Substitutions in a minibinder against a 4Fe-4S ferredoxin-type protein

The target is a 4Fe-4S ferredoxin-type domain-containing protein from Euryarchaeota, and the binder is a helical protein of 78 residues.

Target sequence: MVLAVVQRFGKTYAPRPGVIAPACIGCGKCERICPVHAITVTEGRATIDLSRCIRCYCCHEMCTEHAIALSRGLTGRLLARLLG

Starting binder sequence: SPYSMKEYMRLHGAPYPDIVEALENGDVELARILLKERLAEKEYALEYVKNSGEYSEEKVMFIERRIKKYKELIKELQ

The site spans target residues Arg32 to His37 and Ile54 to Met62, together with Leu70, Arg72 and the C-terminal helix. The binder meets it mainly through helices 3 and 4 and the loop before helix 2. All structures and binding outcomes described here are computed, and none has been measured. Each variant is built on the current lead, initially the starting design, and compared with it.

When introduced into the binder, P15Q+D18I+K42W is predicted to impair binding severely. In the lead, Pro15 rests on target His60 and Asp18 pairs with target Arg72. Lys42, in helix 3, hydrogen-bonds to the backbone of target Cys56 and forms a salt bridge with target Glu61. The variant has no reliable pose. Losing both charge pairs is a plausible cause, but the substitutions cannot be separated.

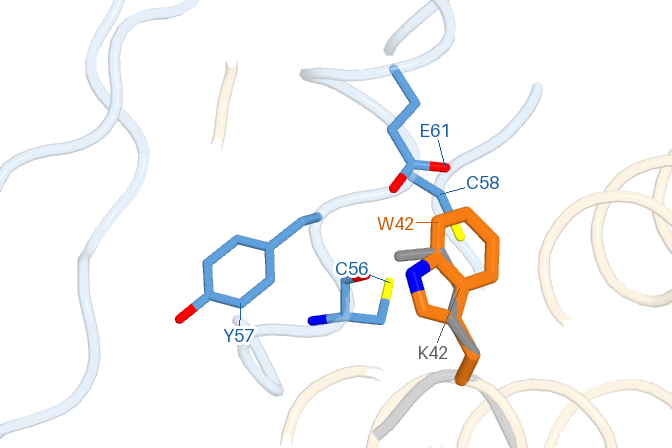
K42W near target Cys56, Tyr57, Cys58 and Glu61, with the variant overlaid on the earlier pose, the old side chain gray, the new one orange and target residues blue. Throughout, dashed lines are the polar contacts of just the one model drawn; the discussion ignores those that don't recur across predictions.

The predicted effect of F62V+R66S on binding is a reduction. Both positions lie in helix 4, where Phe62 covers target Ile33, Cys58, Glu61 and Met62, and Arg66 pairs with Glu61. The variant cannot be placed with confidence. Valine offers less nonpolar surface and serine has no charge, so either could contribute.

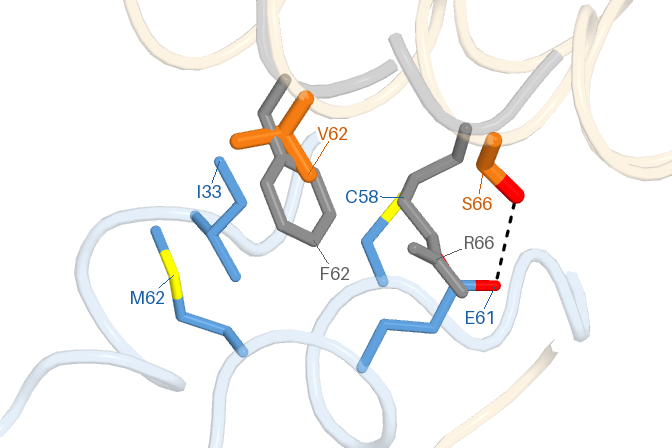
F62V+R66S beside target Ile33, Cys58, Glu61 and Met62.

With E21A+K42S, modelled binding goes down. Alanine removes the salt bridge from Glu21, in helix 2, to target Arg77. Serine is probably too short to reach the target groups that Lys42 engages. No dependable pose emerges to show which loss matters more.

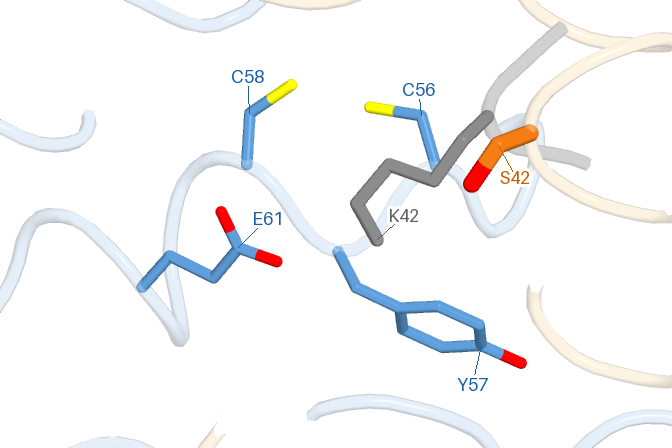
K42S beside target Cys56, Tyr57, Cys58 and Glu61.

If the binder undergoes K42T+Y48W+K59E, the complex is expected to form far less readily. Besides replacing Lys42, the variant enlarges Tyr48, which lies against target Pro35 and Val36. It also reverses the charge of Lys59, a hydrogen-bond donor to the backbone of target Cys34. Glutamate cannot normally donate that bond, although the uncertain pose leaves the cause open.

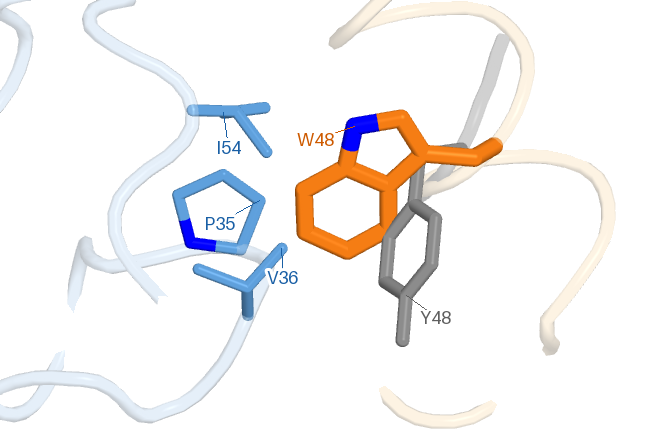
Y48W near target Pro35, Val36 and Ile54, with the variant superimposed on the earlier pose.

Y16N+K59L is predicted to impair binding. The binder's loop residue Tyr16 contacts target Tyr57 and Leu70 and hydrogen-bonds to Glu61, a span that asparagine is unlikely to cover. Leucine at binder position 59 might preserve packing against target Ile33, but its side chain cannot bond to Cys34. These are inferences, since the variant's placement is unresolved.

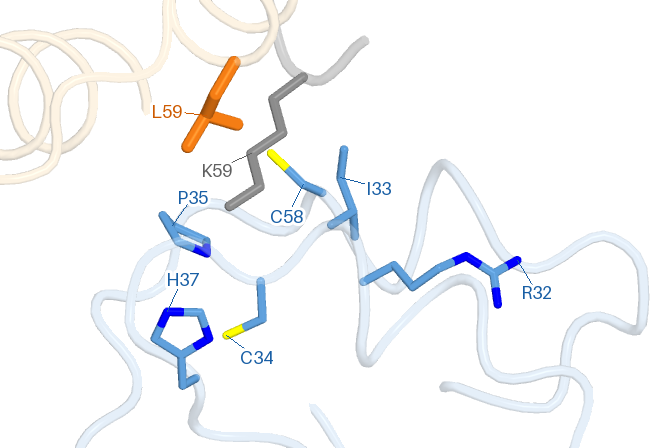
K59L with target Arg32, Ile33, Cys34, Pro35, His37 and Cys58.

Judged against the current lead, the computed effect of Y44H+E54L+F62Q is a large reduction in binding. In the lead, Tyr44 touches target Ile54, Glu54 hydrogen-bonds to target His37, and Phe62 covers the patch around target Ile33. The variant makes both aromatic positions more polar and removes the hydrogen-bonding carboxylate. It yields no trustworthy pose.

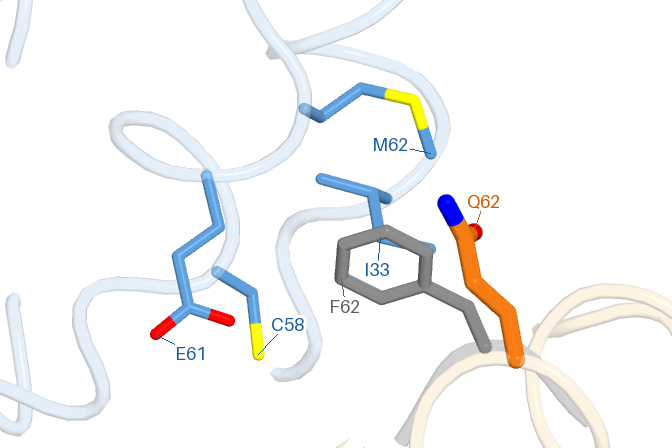
F62Q near target Ile33, Cys58, Glu61 and Met62, with the variant overlaid on the earlier pose.

With K59H alone, predicted binding falls. Histidine keeps the contact with target Ile33 but loses the hydrogen bond to the Cys34 backbone. Nearby, binder Glu54 loses its bond to target His37, and binder Tyr48 shifts from target Pro35 toward Ile54. Lysine's long chain and terminal amine appear to secure this end of the interface.

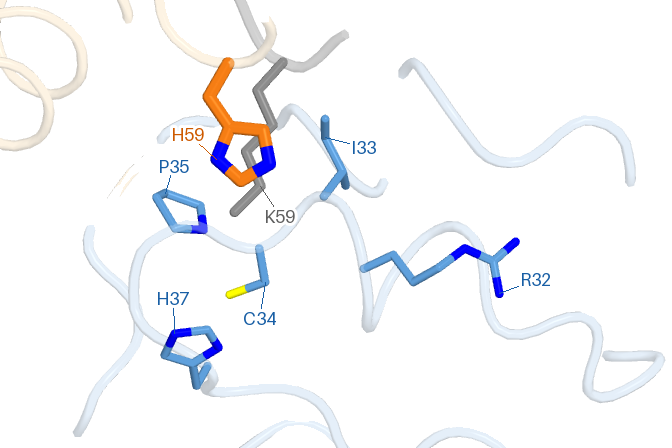
K59H with target Arg32, Ile33, Cys34, Pro35 and His37.

After K42Y+Y44I, the complex is expected to form much less readily. Tyrosine cannot reproduce the salt bridge from Lys42 to target Glu61, and isoleucine replaces the ring that meets target Ile54. With no credible pose, neither can be singled out. The starting design remains the lead.

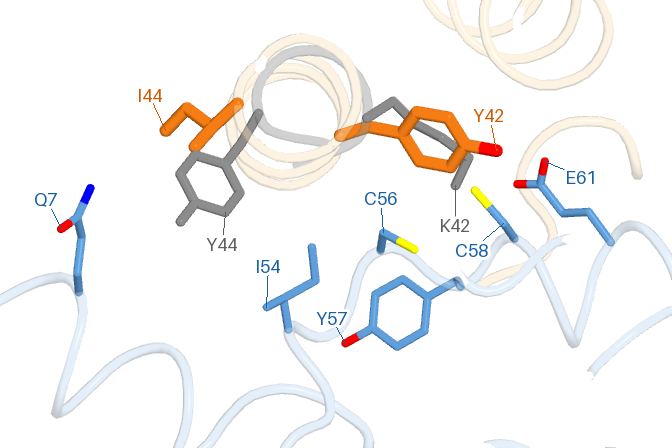
K42Y+Y44I near target Gln7, Ile54, Cys56, Tyr57, Cys58 and Glu61, with the variant superimposed on the earlier pose.

When introduced alone, E41F improves predicted binding. Glu41, in helix 3, contacts only target Tyr57. Phenylalanine instead lies against target Gln7, Gly10, Ala14 and Arg55, extending the interface toward the target's N-terminus. Glycine and alanine leave room for a ring, which probably buries this surface better than a carboxylate can. This variant becomes the current lead.

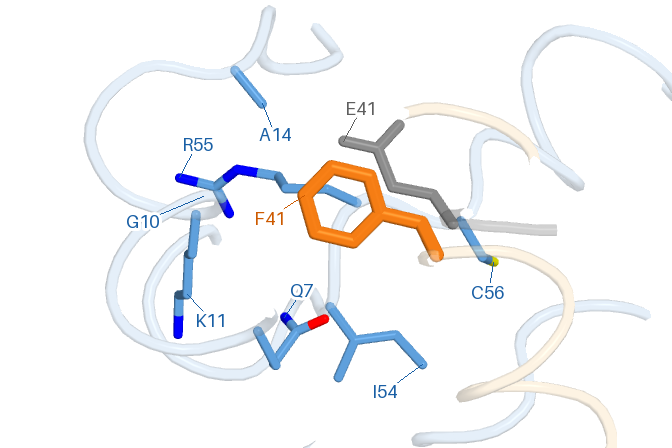
E41F among target Gln7, Gly10, Lys11, Ala14, Ile54, Arg55 and Cys56.

The predicted effect of M9E+D18E+A40Y is an improvement in binding. Binder position 9 has no persistent target contact before or after. Glu18 retains the salt bridge to target Arg72 and adds packing against it. In helix 3, Ala40 only grazes target Leu3 and Val6, whereas tyrosine settles against both and Gln7. The added nonpolar contact is a reasonable explanation, though it is not isolated. All three substitutions are carried forward.

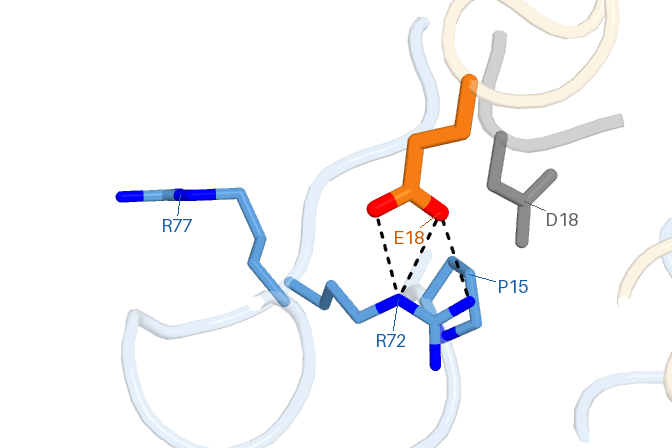
D18E with target Pro15, Arg72 and Arg77.

With F41M, modelled binding goes down. Methionine keeps target Ala14 and Arg55 and reaches Tyr57, but gives up the contacts that Phe41 makes with Val6 and Gly10. Hydrophobicity alone seems insufficient here, and a broad, flat ring apparently fits better than a flexible chain.

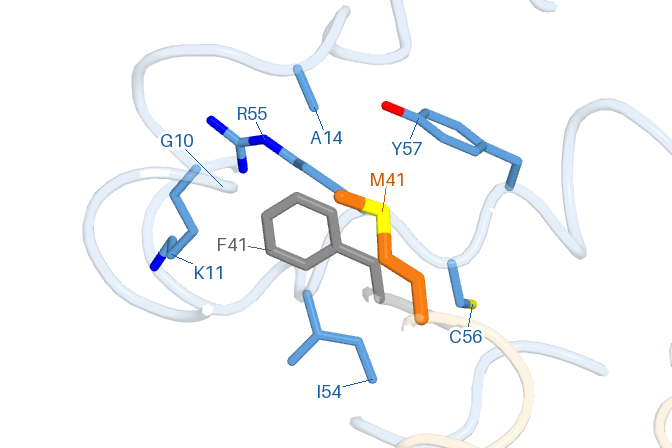
F41M among target Gly10, Lys11, Ala14, Ile54, Arg55, Cys56 and Tyr57.

If the binder undergoes F62N, the complex is predicted to form far less readily. Asparagine holds none of the phenylalanine's contacts with target Ile33, Cys58, Glu61 and Met62. The pose shifts, and binder Tyr16 loses its hydrogen bond to target Glu61. This single substitution suggests that Phe62 is a hydrophobic anchor, consistent with the earlier variants that replace it.

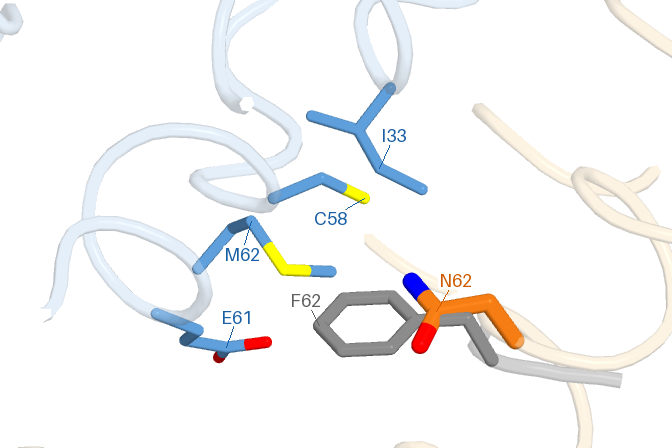
F62N beside target Ile33, Cys58, Glu61 and Met62.

L34E+K42L+E54D is predicted to impair binding strongly. Binder position 34 is marginal to the interface with either side chain, and Asp54 preserves the hydrogen bond to target His37. Leu42, however, only brushes target Cys56 and Cys58, losing both the backbone hydrogen bond and the Glu61 salt bridge. That is the clearest contact loss, although the accompanying substitutions may contribute.

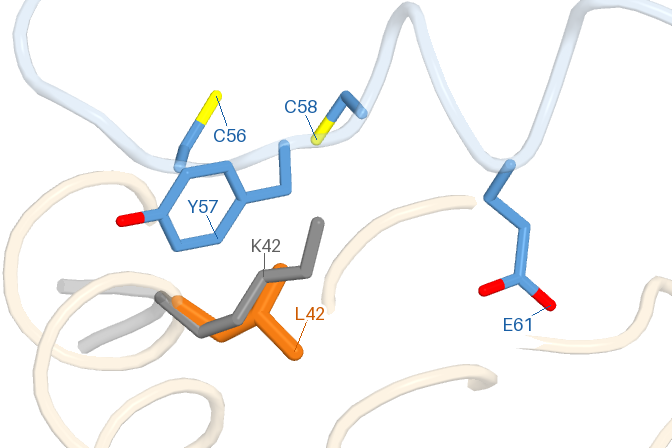
K42L beside target Cys56, Tyr57, Cys58 and Glu61.

The computed effect of E37K on binding is a large reduction. In the lead, Glu37 of helix 3 contacts target Val6 and forms a salt bridge with Arg72. The variant adopts a different pose, in which Lys37 merely skims target Ile54. Replacing attraction to the arginine with repulsion probably disfavors the original arrangement.

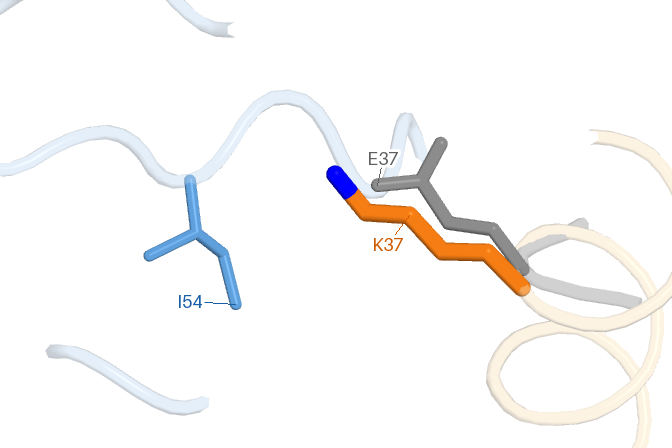
E37K near target Ile54, with the previous binder overlaid on the new pose.

With A14E+F62Q, predicted binding drops. The lead's loop residue Ala14 touches target His60, while Phe62 occupies the patch around target Ile33 and Met62. Neither replacement maintains a target contact, and the binder sits differently. The result fits a nonpolar requirement at binder position 62, but does not establish the role of A14E.

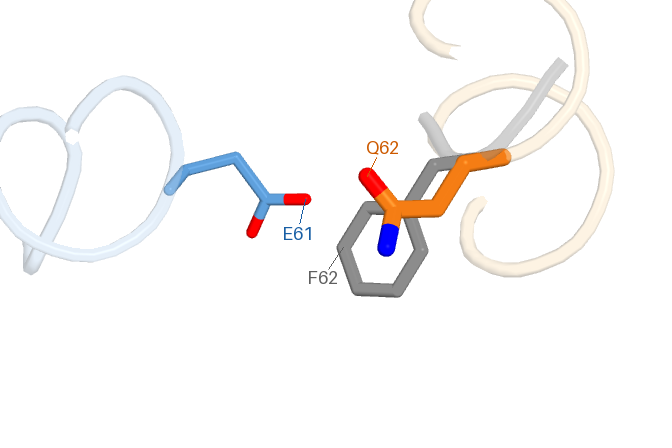
F62Q near target Glu61, with the previous binder superimposed on the new pose.

After Y70V, the complex is expected to form about as readily as before. Tyr70, in helix 4, hydrogen-bonds to target Glu61, whereas valine makes no lasting contact. The bond appears dispensable, perhaps because Glu61 has other binder partners, including Lys42. The lead keeps Tyr70.

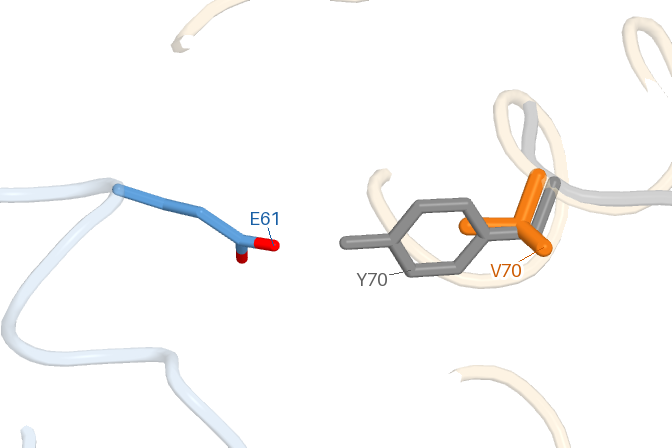
Y70V near target Glu61.

E29D has essentially no effect on predicted binding. Glu29, in helix 3, has only a glancing contact with the target's terminal Gly84, and the shorter aspartate loses it. Keeping the charge at such a peripheral position would be expected to change little. The lead retains Glu29.

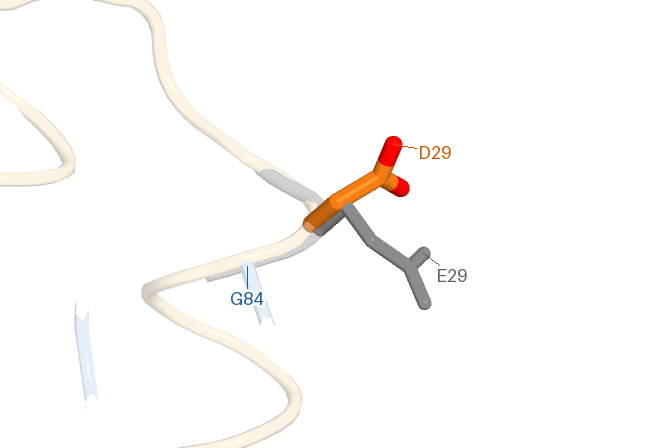
E29D near target Gly84.

The predicted effect of R38I+R66N is an improvement in binding. Arg38 lies against target Tyr57 but also close to the like-charged target Arg72. Isoleucine keeps the packing and removes that likely repulsion. Asn66 still touches target Glu61, without the former salt bridge. The binder's loop also rearranges: Pro15 gains a backbone hydrogen bond with target Leu70, while Tyr16 loses its bond to Glu61. Relief of repulsion may explain the gain, but neither substitution is tested alone. Both enter the current lead.

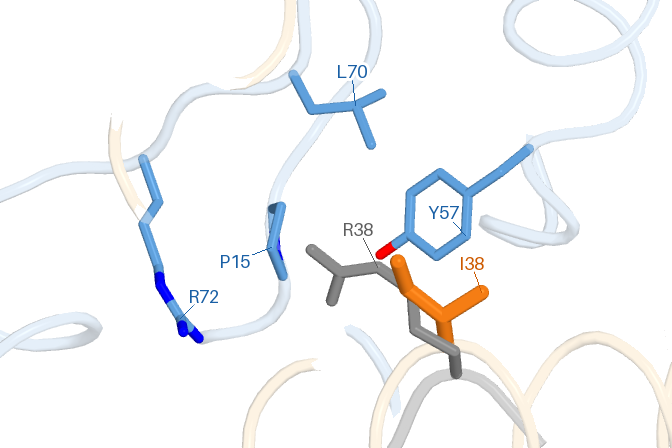
R38I with target Pro15, Tyr57, Leu70 and Arg72.

With Y40S+N66H, modelled binding falls sharply. Serine scarcely reaches target Leu3 and Val6, which Tyr40 covers, while His66 keeps the contact with target Glu61. Binder Phe41 also loses target Val6, and binder Pro15 loses its backbone bond with target Leu70. The result supports a role for the ring at position 40, although N66H may share responsibility.

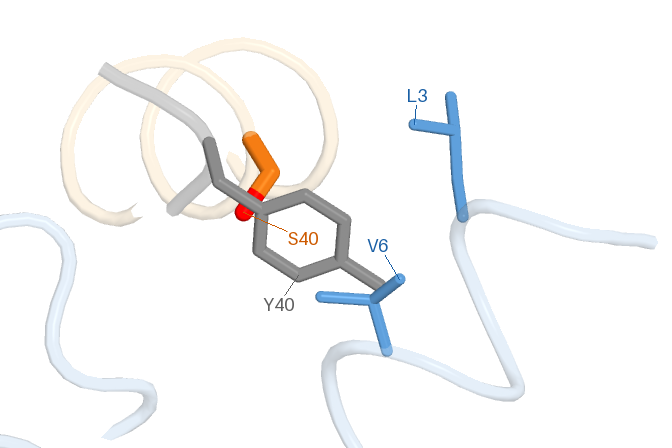
Y40S beside target Leu3 and Val6.

The best design overall carries M9E+D18E+R38I+A40Y+E41F+R66N. It has a confidently modelled interface and is predicted to bind far better than the starting design.

Final binder sequence: SPYSMKEYERLHGAPYPEIVEALENGDVELARILLKEILYFKEYALEYVKNSGEYSEEKVMFIERNIKKYKELIKELQ

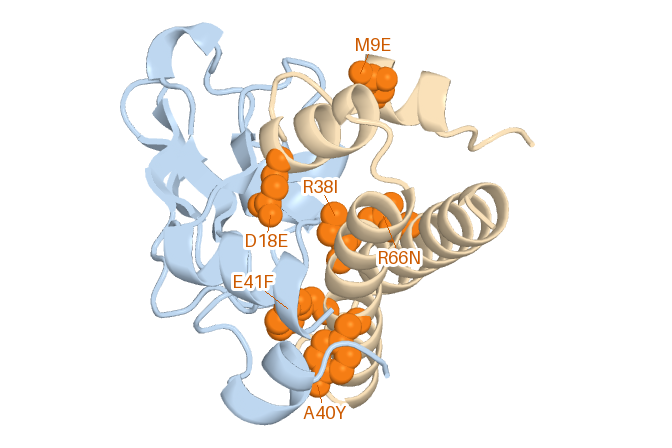
The final complex, with the target pale blue, the binder pale orange and side chains that differ from the start shown as orange spheres.

For this target, the predictions favor aromatic side chains on two separate patches. Binder Phe62 covers target Ile33, Cys58 and Met62. Binder Phe41 covers target Val6, Gly10 and Ala14, with neighboring Tyr40 on target Leu3 and Val6. Single substitutions support both phenylalanines, whereas the evidence for Tyr40 comes from combinations.

The predictions also favor long, positively charged hydrogen-bond donors at binder positions 42 and 59, which reach the backbone of target Cys56 and Cys34, respectively. Every variant replacing Lys42 fares worse, though each includes other changes. Near target Arg72, the preferred arrangement is acidic at binder positions 18 and 37 and, more tentatively, nonpolar at 38. Binder positions 29 and 70 tolerate the substitutions tried, and the salt bridge from position 66 is not essential. The changes to avoid are a positive charge at 37, a small or polar residue at 62, loss of the rings at 40 and 41, and replacement of Lys42 or Lys59.